# Mutating a nanobody against a winged helix-turn-helix regulator

The target is a winged helix-turn-helix transcriptional regulator from Micromonosporaceae.

Target sequence: MSNVIKSVVNIIKLRWSVDILRALAKEPLRYTDLQLVITVSTGRTVYNRSFTEALRRLEDGRLIEHHIGPEGTAFYGLTQVGAELISLLDGLERWGARHPALC

Starting nanobody, numbered sequentially along the chain: EVQLVESGGGLVQPGGSLRLSCAASGFTISSYGMAWFRQAPGKEREFVAESKSVDSTKYGASVVGRFTMSRDDSKNTVYLQMNSLRAEDTAVYYCAAYRFRRGYGVTTYWGQGTLVTVSS

Co-folded model of the target and the binder:
């Protein structure tokens, strides 16, 4: 397995990582708004420790970053690499849907 | 001015029931997702229930089967019917409203909370 694939797998396997990427694919969000959106979409409490760790790892992996939004407010947003990754993951999910025995 | 006001909290014995209300003013809830959260002393705020529409509700695992959320858009109010209450349900219960803002985040409003105490 290539180095990049191992690195990506190690990041996206963390709890909340894919949920964070999907939420940010819609628009940039502040920490508390992102936490709220993921909570209401999954129906599961998003506890600070695991959420902060997922955010840190995604940011360290350069999949997300801080953006300056309207009124100068800082938001999390996808990097170009993060946006490309979520597109690839959506493709993988479509492929998996065509092959239910693999899931 | 935007306001969410929770009411209906109080002291109840284990196994009992309470009905919470959250009345909204300054905005109409029909275009908002509405949610209930709770926070027990020393704990992080926990998801309880969410309603995007009258037919779309979700519940936290700790309350599913015991709590029922409903909304009445004509009265601009949401409700939380809490049955089979347990000591673990003791918390301040918060109402929240949220809606995506185009291009930069979420509009969120929070109530001040209503205390529910479940004890013998």
């Amino acid at each position: 397995m290539s180095n990049v694939i191992k690195s990506v797998v190690n990041i996206i396997k963390l709890r909340w990582s894919v949920d964070i990427l999907r939420a940010l694919a819609k628009e940039p969000l502040r920490y508390t708004d992102l936490q709220l959106v993921i909570t209401v979409s999954t129906g599961r409490t998003v506890y600070n420790r695991s959420f902060t760790e997922a955010l840190r790892r995604l940011e360290d992996g350069r999949l997300i970053e801080h953006h300056i939004g309207p009124e100068g407010t800082a938001f999390y947003g996808l990097t170009q690499v993060g946006a490309e990754l979520i597109s690839l993951l959506d493709g993988l999910e479509r492929w998996g849907a065509r092959h239910p025995a693999l899931c | 001015e935007v306001q969410l006001v929770e009411s209906g909290g109080g002291l109840v014995q284990p196994g009992g029931s309470l009905r919470l209300s959250c009345a909204a003013s300054g905005f109409t809830i029909s275009s908002y997702g509405m949610a209930w959260f709770r926070q027990a002393p020393g704990k992080e705020r926990e998801f309880v229930a969410e309603s995007k529409s009258v037919d779309s509700t979700k519940y936290g695992a700790s309350v599913v089967g015991r709590f029922t959320m409903s909304r009445d858009d004509s009265k601009n109010t949401v409700y939380l019917q809490m049955n089979s209450l347990r000591a673990e349900d003791t918390a301040v219960y918060y109402c929240a409203a949220y809606r995506f803002r185009r291009g930069y985040g979420v509009t969120t409003y929070w109530g001040q909370g209503t205390l529910v105490t479940v004890s013998s």

Every structure and binding outcome here is a prediction, with no experimental measurement behind it.

## Round 1: V106H

Does V106H hurt the nanobody's binding?

Result: Yes, predicted binding falls sharply. In the binder's CDR3 loop, V106 rests against D33 on a target helix. With histidine there, no reliable complex emerges, perhaps because a polar ring fits this spot poorly. The starting design remains the incumbent.

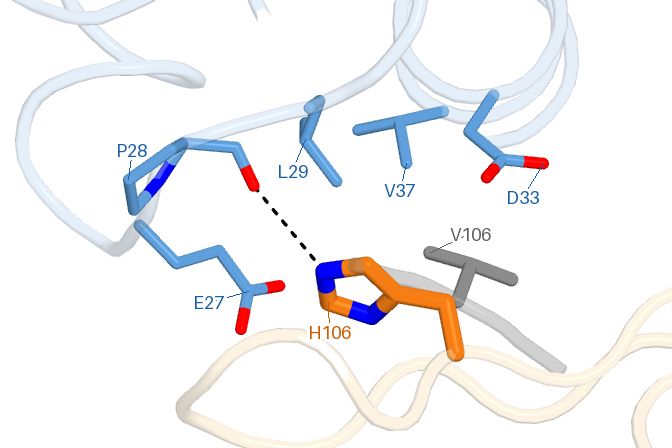
V106H near target E27, L29, D33 and V37, with the old side chain gray, the new one orange and target residues blue. Dashes in these pictures mark polar contacts in a single prediction; the text follows the consensus of the predictions, so the two can differ.

## Round 2: F100E/G103H

What does F100E/G103H do to affinity for the target?

Result: It lowers predicted affinity greatly. The binder's F100 lay against target V37, while its G103 backbone hydrogen-bonded to target E27. The variant has no dependable pose and is dropped. A charge beside valine or the loss of a flexible glycine could be responsible.

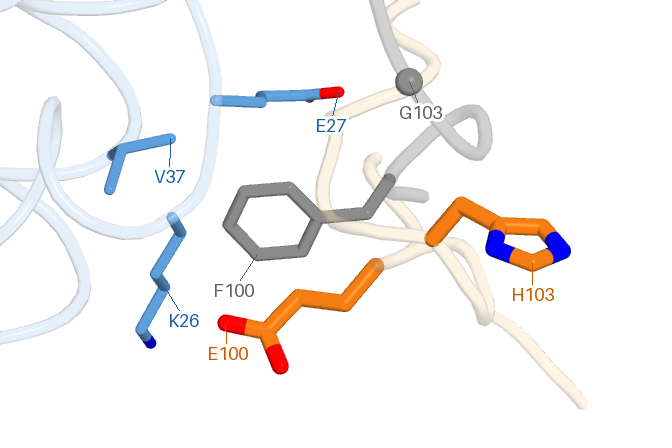
F100E/G103H with target K26, E27 and V37.

## Round 3: E50L

Does the E50L variant hold the target more tightly?

Result: Seemingly yes, as modelled. This CDR2 position touches target V40 before and after, and the binder's F47 gains contact with target R44. Leucine probably suits valine's nonpolar surface better than a carboxylate, which is costly to remove from water. E50L joins the incumbent.

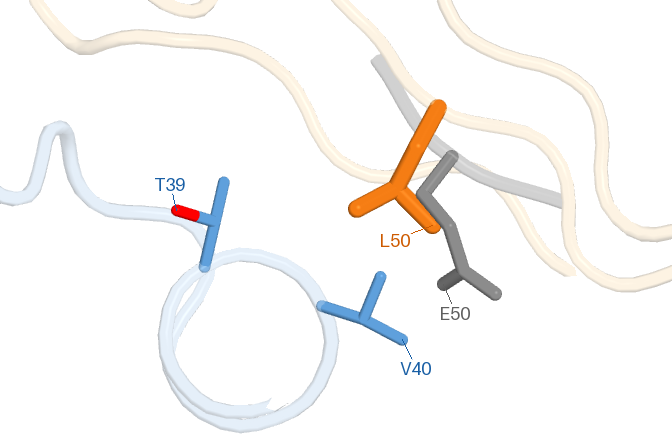
E50L with target T39 and V40.

## Round 4: Y59V

What follows from Y59V for target engagement?

Result: Engagement is predicted to strengthen. The CDR2 tyrosine only grazed target G43, and valine makes no lasting contact. The binder's K58 also loses a hydrogen bond to the backbone of target S41. The contacts don't explain the gain, but V59 is kept.

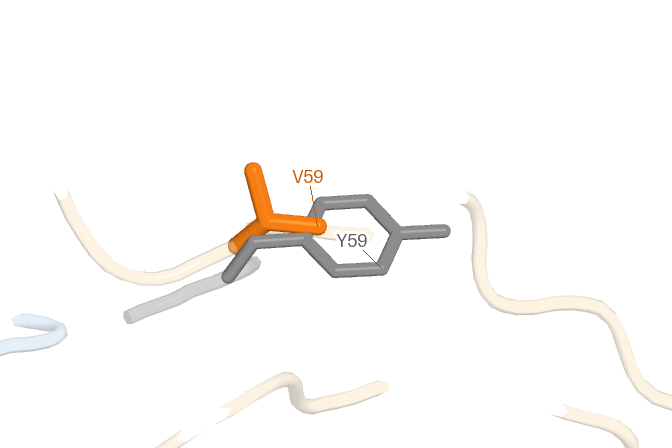
Y59V, with no target residue near enough to draw.

## Round 5: R101Y/R102K/V106I

Verdict on R101Y/R102K/V106I?

Result: Detrimental to predicted binding. In CDR3, both arginines brushed target E27. Y101 still does, while K102 has no consistent contact. I106 keeps target D33 and adds L36. Losing a positive charge near E27 may outweigh that extra packing, but the three effects can't be separated. The incumbent stays.

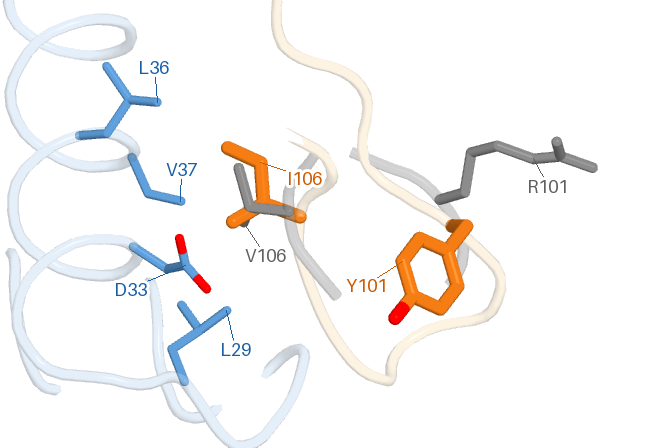
V106I and R101Y with target L29, D33, L36 and V37.

## Round 6: L50Y/Y98V/G105R

What verdict would you give L50Y/Y98V/G105R for binding?

Result: Unfavourable; computed binding goes down. The binder's Y50 still meets target V40, but shrinking Y98 in CDR3 gives up V40 and leaves only target L36. G105R trades a backbone hydrogen bond to target E27 for a positive charge near target R30, a plausible source of repulsion. Elsewhere, binder K58 regains target S41 and binder F47 loses target R44. The set is discarded.

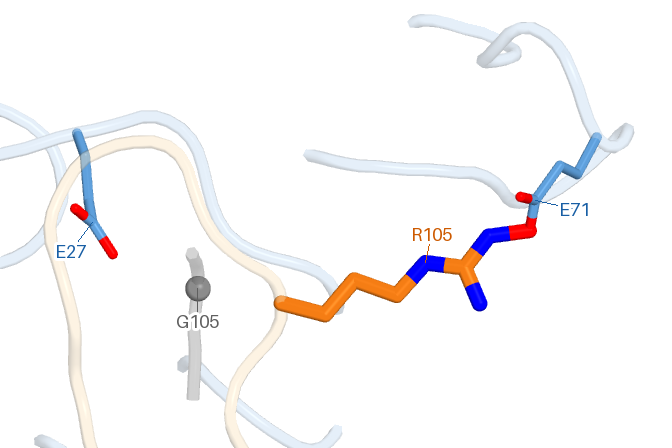
G105R with target E27 and E71.

## Round 7: F100V/G105H/T108D

Does F100V/G105H/T108D hurt binding?

Result: Yes, the predicted loss is large. In the incumbent, F100 covers target V37 and V40, G105 bonds to target E27, and T108 leans on target L36. Changing all three CDR3 residues leaves no trustworthy pose, so none can be singled out or kept.

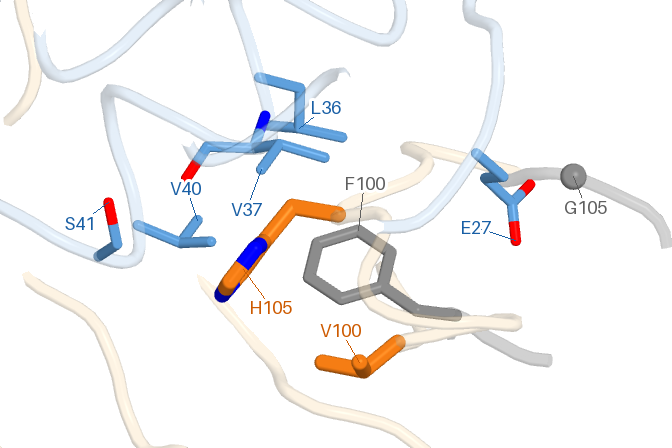
G105H and F100V, overlaid on the earlier design's pose, with target E27, L36, V37, V40 and S41.

## Round 8: Y98I/T108K

What does Y98I/T108K do to affinity?

Result: It raises predicted affinity. The binder's I98 preserves the tyrosine's contacts with target L36 and V40. K108 still lies against L36 and adds a salt bridge to target D33, a natural job for a long side chain with a charged tip. Meanwhile, binder F100 leaves target V40 and picks up K26, E27 and L29. The salt bridge is an appealing explanation, though neither mutation is tested alone. Both enter the incumbent.

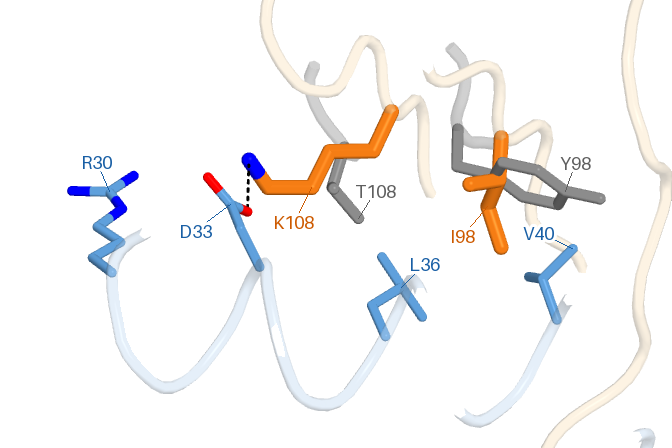
Y98I/T108K with target R30, D33, L36 and V40.

## Round 9: F100V/Y104I

Does the F100V/Y104I variant grip more tightly?

Result: Seemingly not; its modelled grip stays similar. The binder's F100 touched target K26, E27, L29 and V37, whereas valine just skims V37. Position 104 grazes target E27 either way, and binder R102 loses a hydrogen bond to the backbone of target A25. The contacts don't explain why these losses cost so little. The incumbent is unchanged.

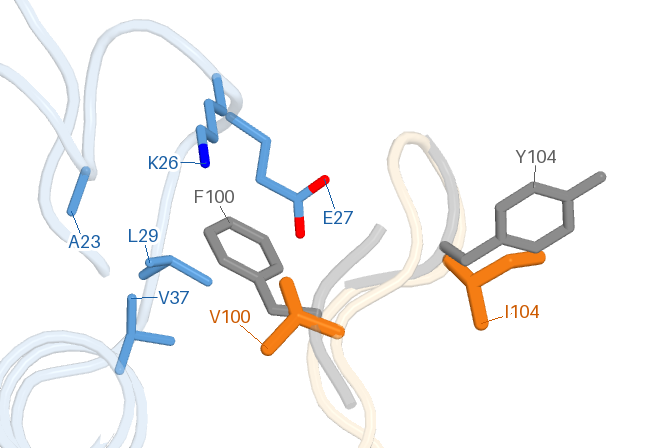
F100V/Y104I with target A23, K26, E27, L29 and V37.

## Round 10: V59Y

What consequence would you expect from V59Y?

Result: Probably no change in computed engagement. Restoring the binder's tyrosine brings back its faint touch on target G43. The advantage valine showed in round 4 does not recur in this background, although V59 stays.

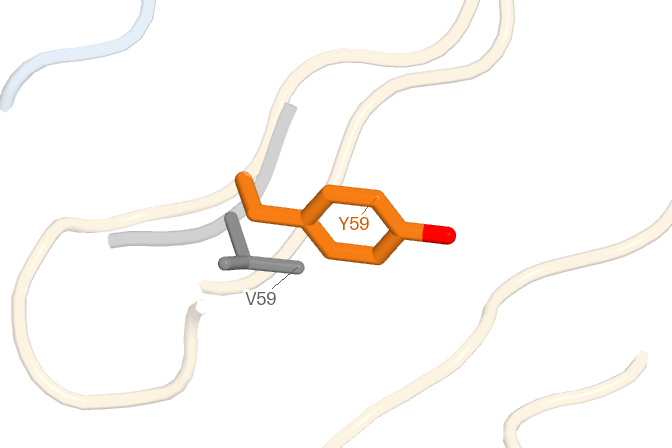
V59Y, with no target residue close enough to show.

## Round 11: S31T/L50E/F100L

Verdict on S31T/L50E/F100L?

Result: Strongly detrimental to predicted binding. Position 31 in CDR1 has no stable target contact with either residue. L50E returns a charge to target V40, reversing round 3's helpful mutation and making it a likely contributor. The binder's L100 only brushes target E27 and V37, and its R102 loses target A25 and K26. Nothing is carried forward.

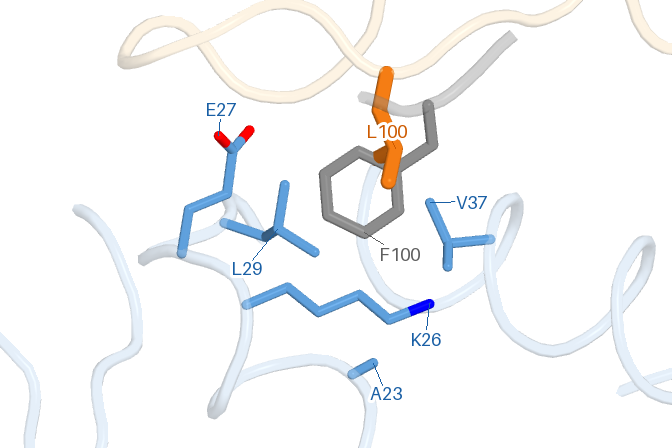
F100L with target A23, K26, E27, L29 and V37.

## Round 12: V59Y/I98L/F100L

How would you judge V59Y/I98L/F100L for binding?

Result: Unfavourable; predicted binding drops. The binder's Y59 grazes target G43, L98 keeps target L36 but misses V40, and L100 again makes only glancing contact. Binder R102 loses target A25 and K26, while K58 gains a hydrogen bond to the backbone of target V40. Since V59Y alone was neutral, thinner packing by the two leucines is the likelier cause. The incumbent holds.

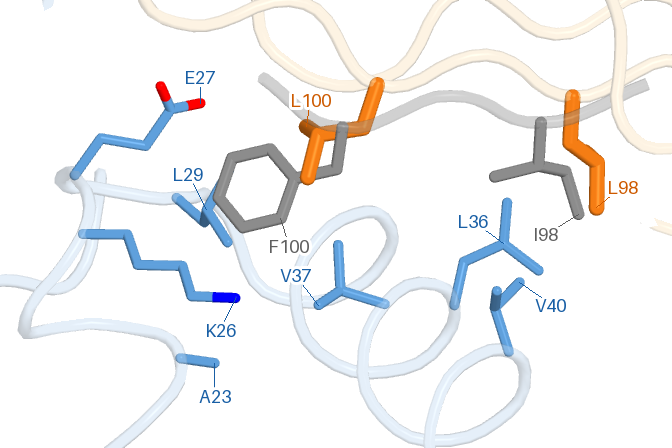
F100L and I98L with target A23, K26, E27, L29, L36, V37 and V40.

## Round 13: G105A

Does G105A hurt binding?

Result: Yes, severely in the prediction. The binder's G105 hydrogen-bonds to target E27 through its backbone, and one added methyl group leaves no credible pose. The loop may need glycine's small size or its access to unusual backbone angles, which would also fit rounds 6 and 7. Glycine stays.

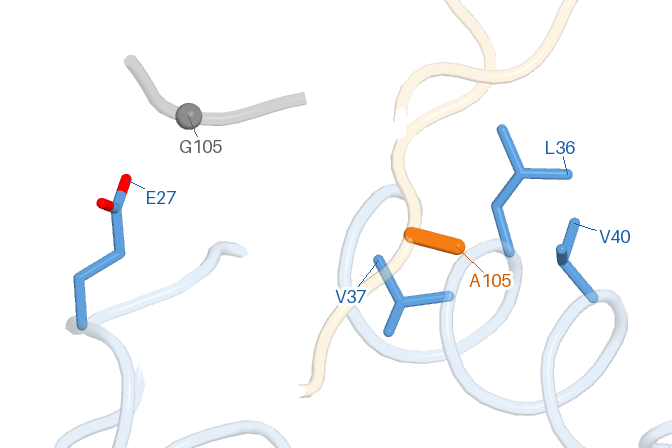
G105A, overlaid on the earlier design's pose, with target E27, L36, V37 and V40.

## Round 14: L50Y/F100W/V106I

What does L50Y/F100W/V106I do to affinity?

Result: Predicted affinity rises. The binder's Y50 keeps target V40. W100 retains phenylalanine's partners, reaches target A23 and hydrogen-bonds to E27, as tryptophan's broader ring and NH group allow. I106 extends from target D33 to L29 and V37. These gains apparently outweigh the contacts lost between binder F47, I98 and R102 and target R44, V40 and A25, respectively.

All three mutations are kept, with the credit shared. L50Y and V106I each appeared in a losing set earlier, so a group's outcome need not apply to every member.

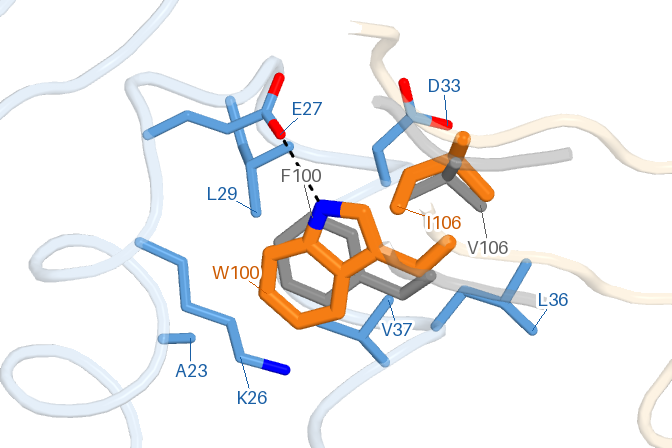
F100W and V106I with target A23, K26, E27, L29, D33, L36 and V37.

## Round 15: Y104L

Does the Y104L variant hold on more tightly?

Result: Seemingly not; the predicted hold is about the same. Both side chains make only marginal contact with target E27, suggesting that this CDR3 position contributes little. The incumbent keeps Y104.

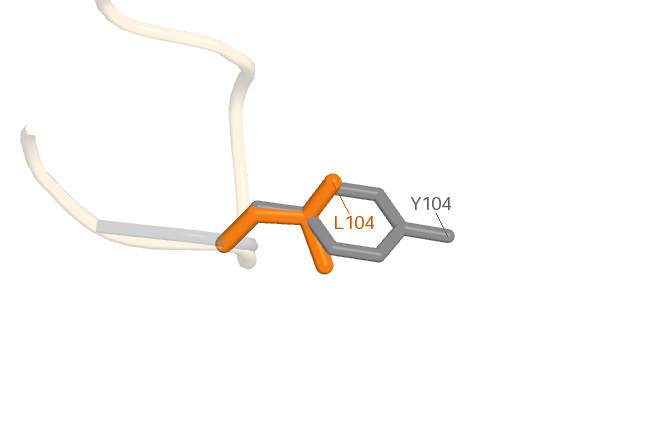
Y104L, with no target residue within drawing range.

## Round 16: G105N

What would G105N mean for target engagement?

Result: Probably weaker engagement, as computed. The binder's N105 loses the backbone bond to target E27. Its W100 loses that residue's hydrogen bond too, along with target A23 and K26, while gaining V40. Binder Y104 now meets target P28 and P70. A side chain at 105 seems to rearrange the loop, and the mutation is rejected.

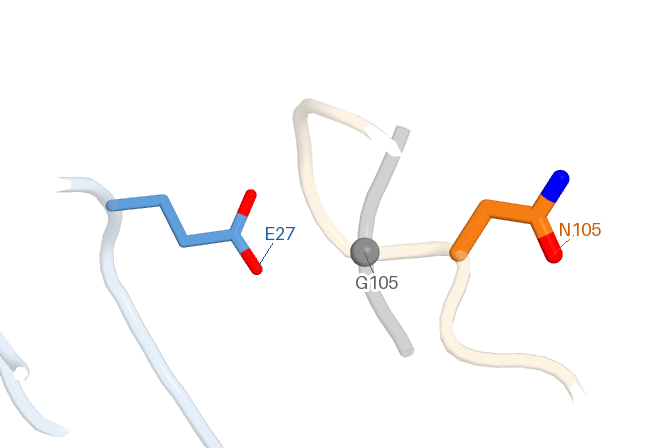
G105N with target E27.

## The final design

The round 14 design is the best overall, with a confidently modelled interface and far better predicted binding than the start. It carries E50Y/Y59V/Y98I/F100W/V106I/T108K.

Final sequence: EVQLVESGGGLVQPGGSLRLSCAASGFTISSYGMAWFRQAPGKEREFVAYSKSVDSTKVGASVVGRFTMSRDDSKNTVYLQMNSLRAEDTAVYYCAAIRWRRGYGITKYWGQGTLVTVSS

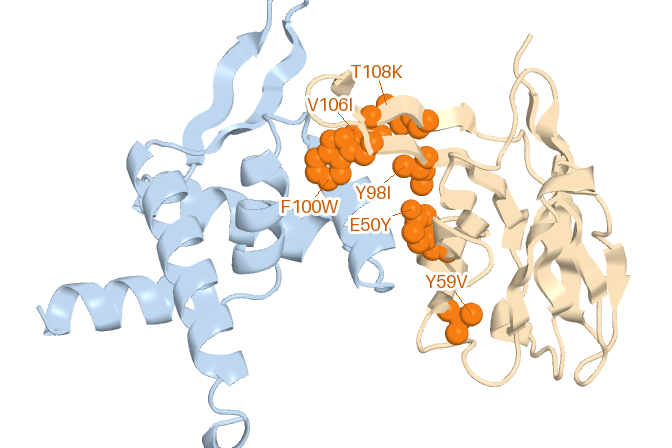
The final complex, with the target pale blue, the binder pale orange and side chains changed from the start as orange spheres.

## What this target wants

The predictions favour nonpolar packing against the target's L29, L36, V37 and V40. On the binder, that means leucine or tyrosine at 50, isoleucine at 98 and 106, and tryptophan at 100, although several of these succeed only as parts of a group.

Polar contacts complete the site. Binder K108 pairs with target D33 despite the nearby like charge of target R30, while W100 and the backbones of G103 and G105 hydrogen-bond to target E27. The unmutated framework residues F37, E44 and F47 contact the target between L36 and N48, and binder K58 bonds to the backbone of target S41.

The clearest preference is for glycine at binder position 105, where every variant with a replacement fares worse. The predictions also disfavour glutamate at 50 and histidine at 106, and cast doubt on leucine at 100. Positions 59 and 104 appear more forgiving.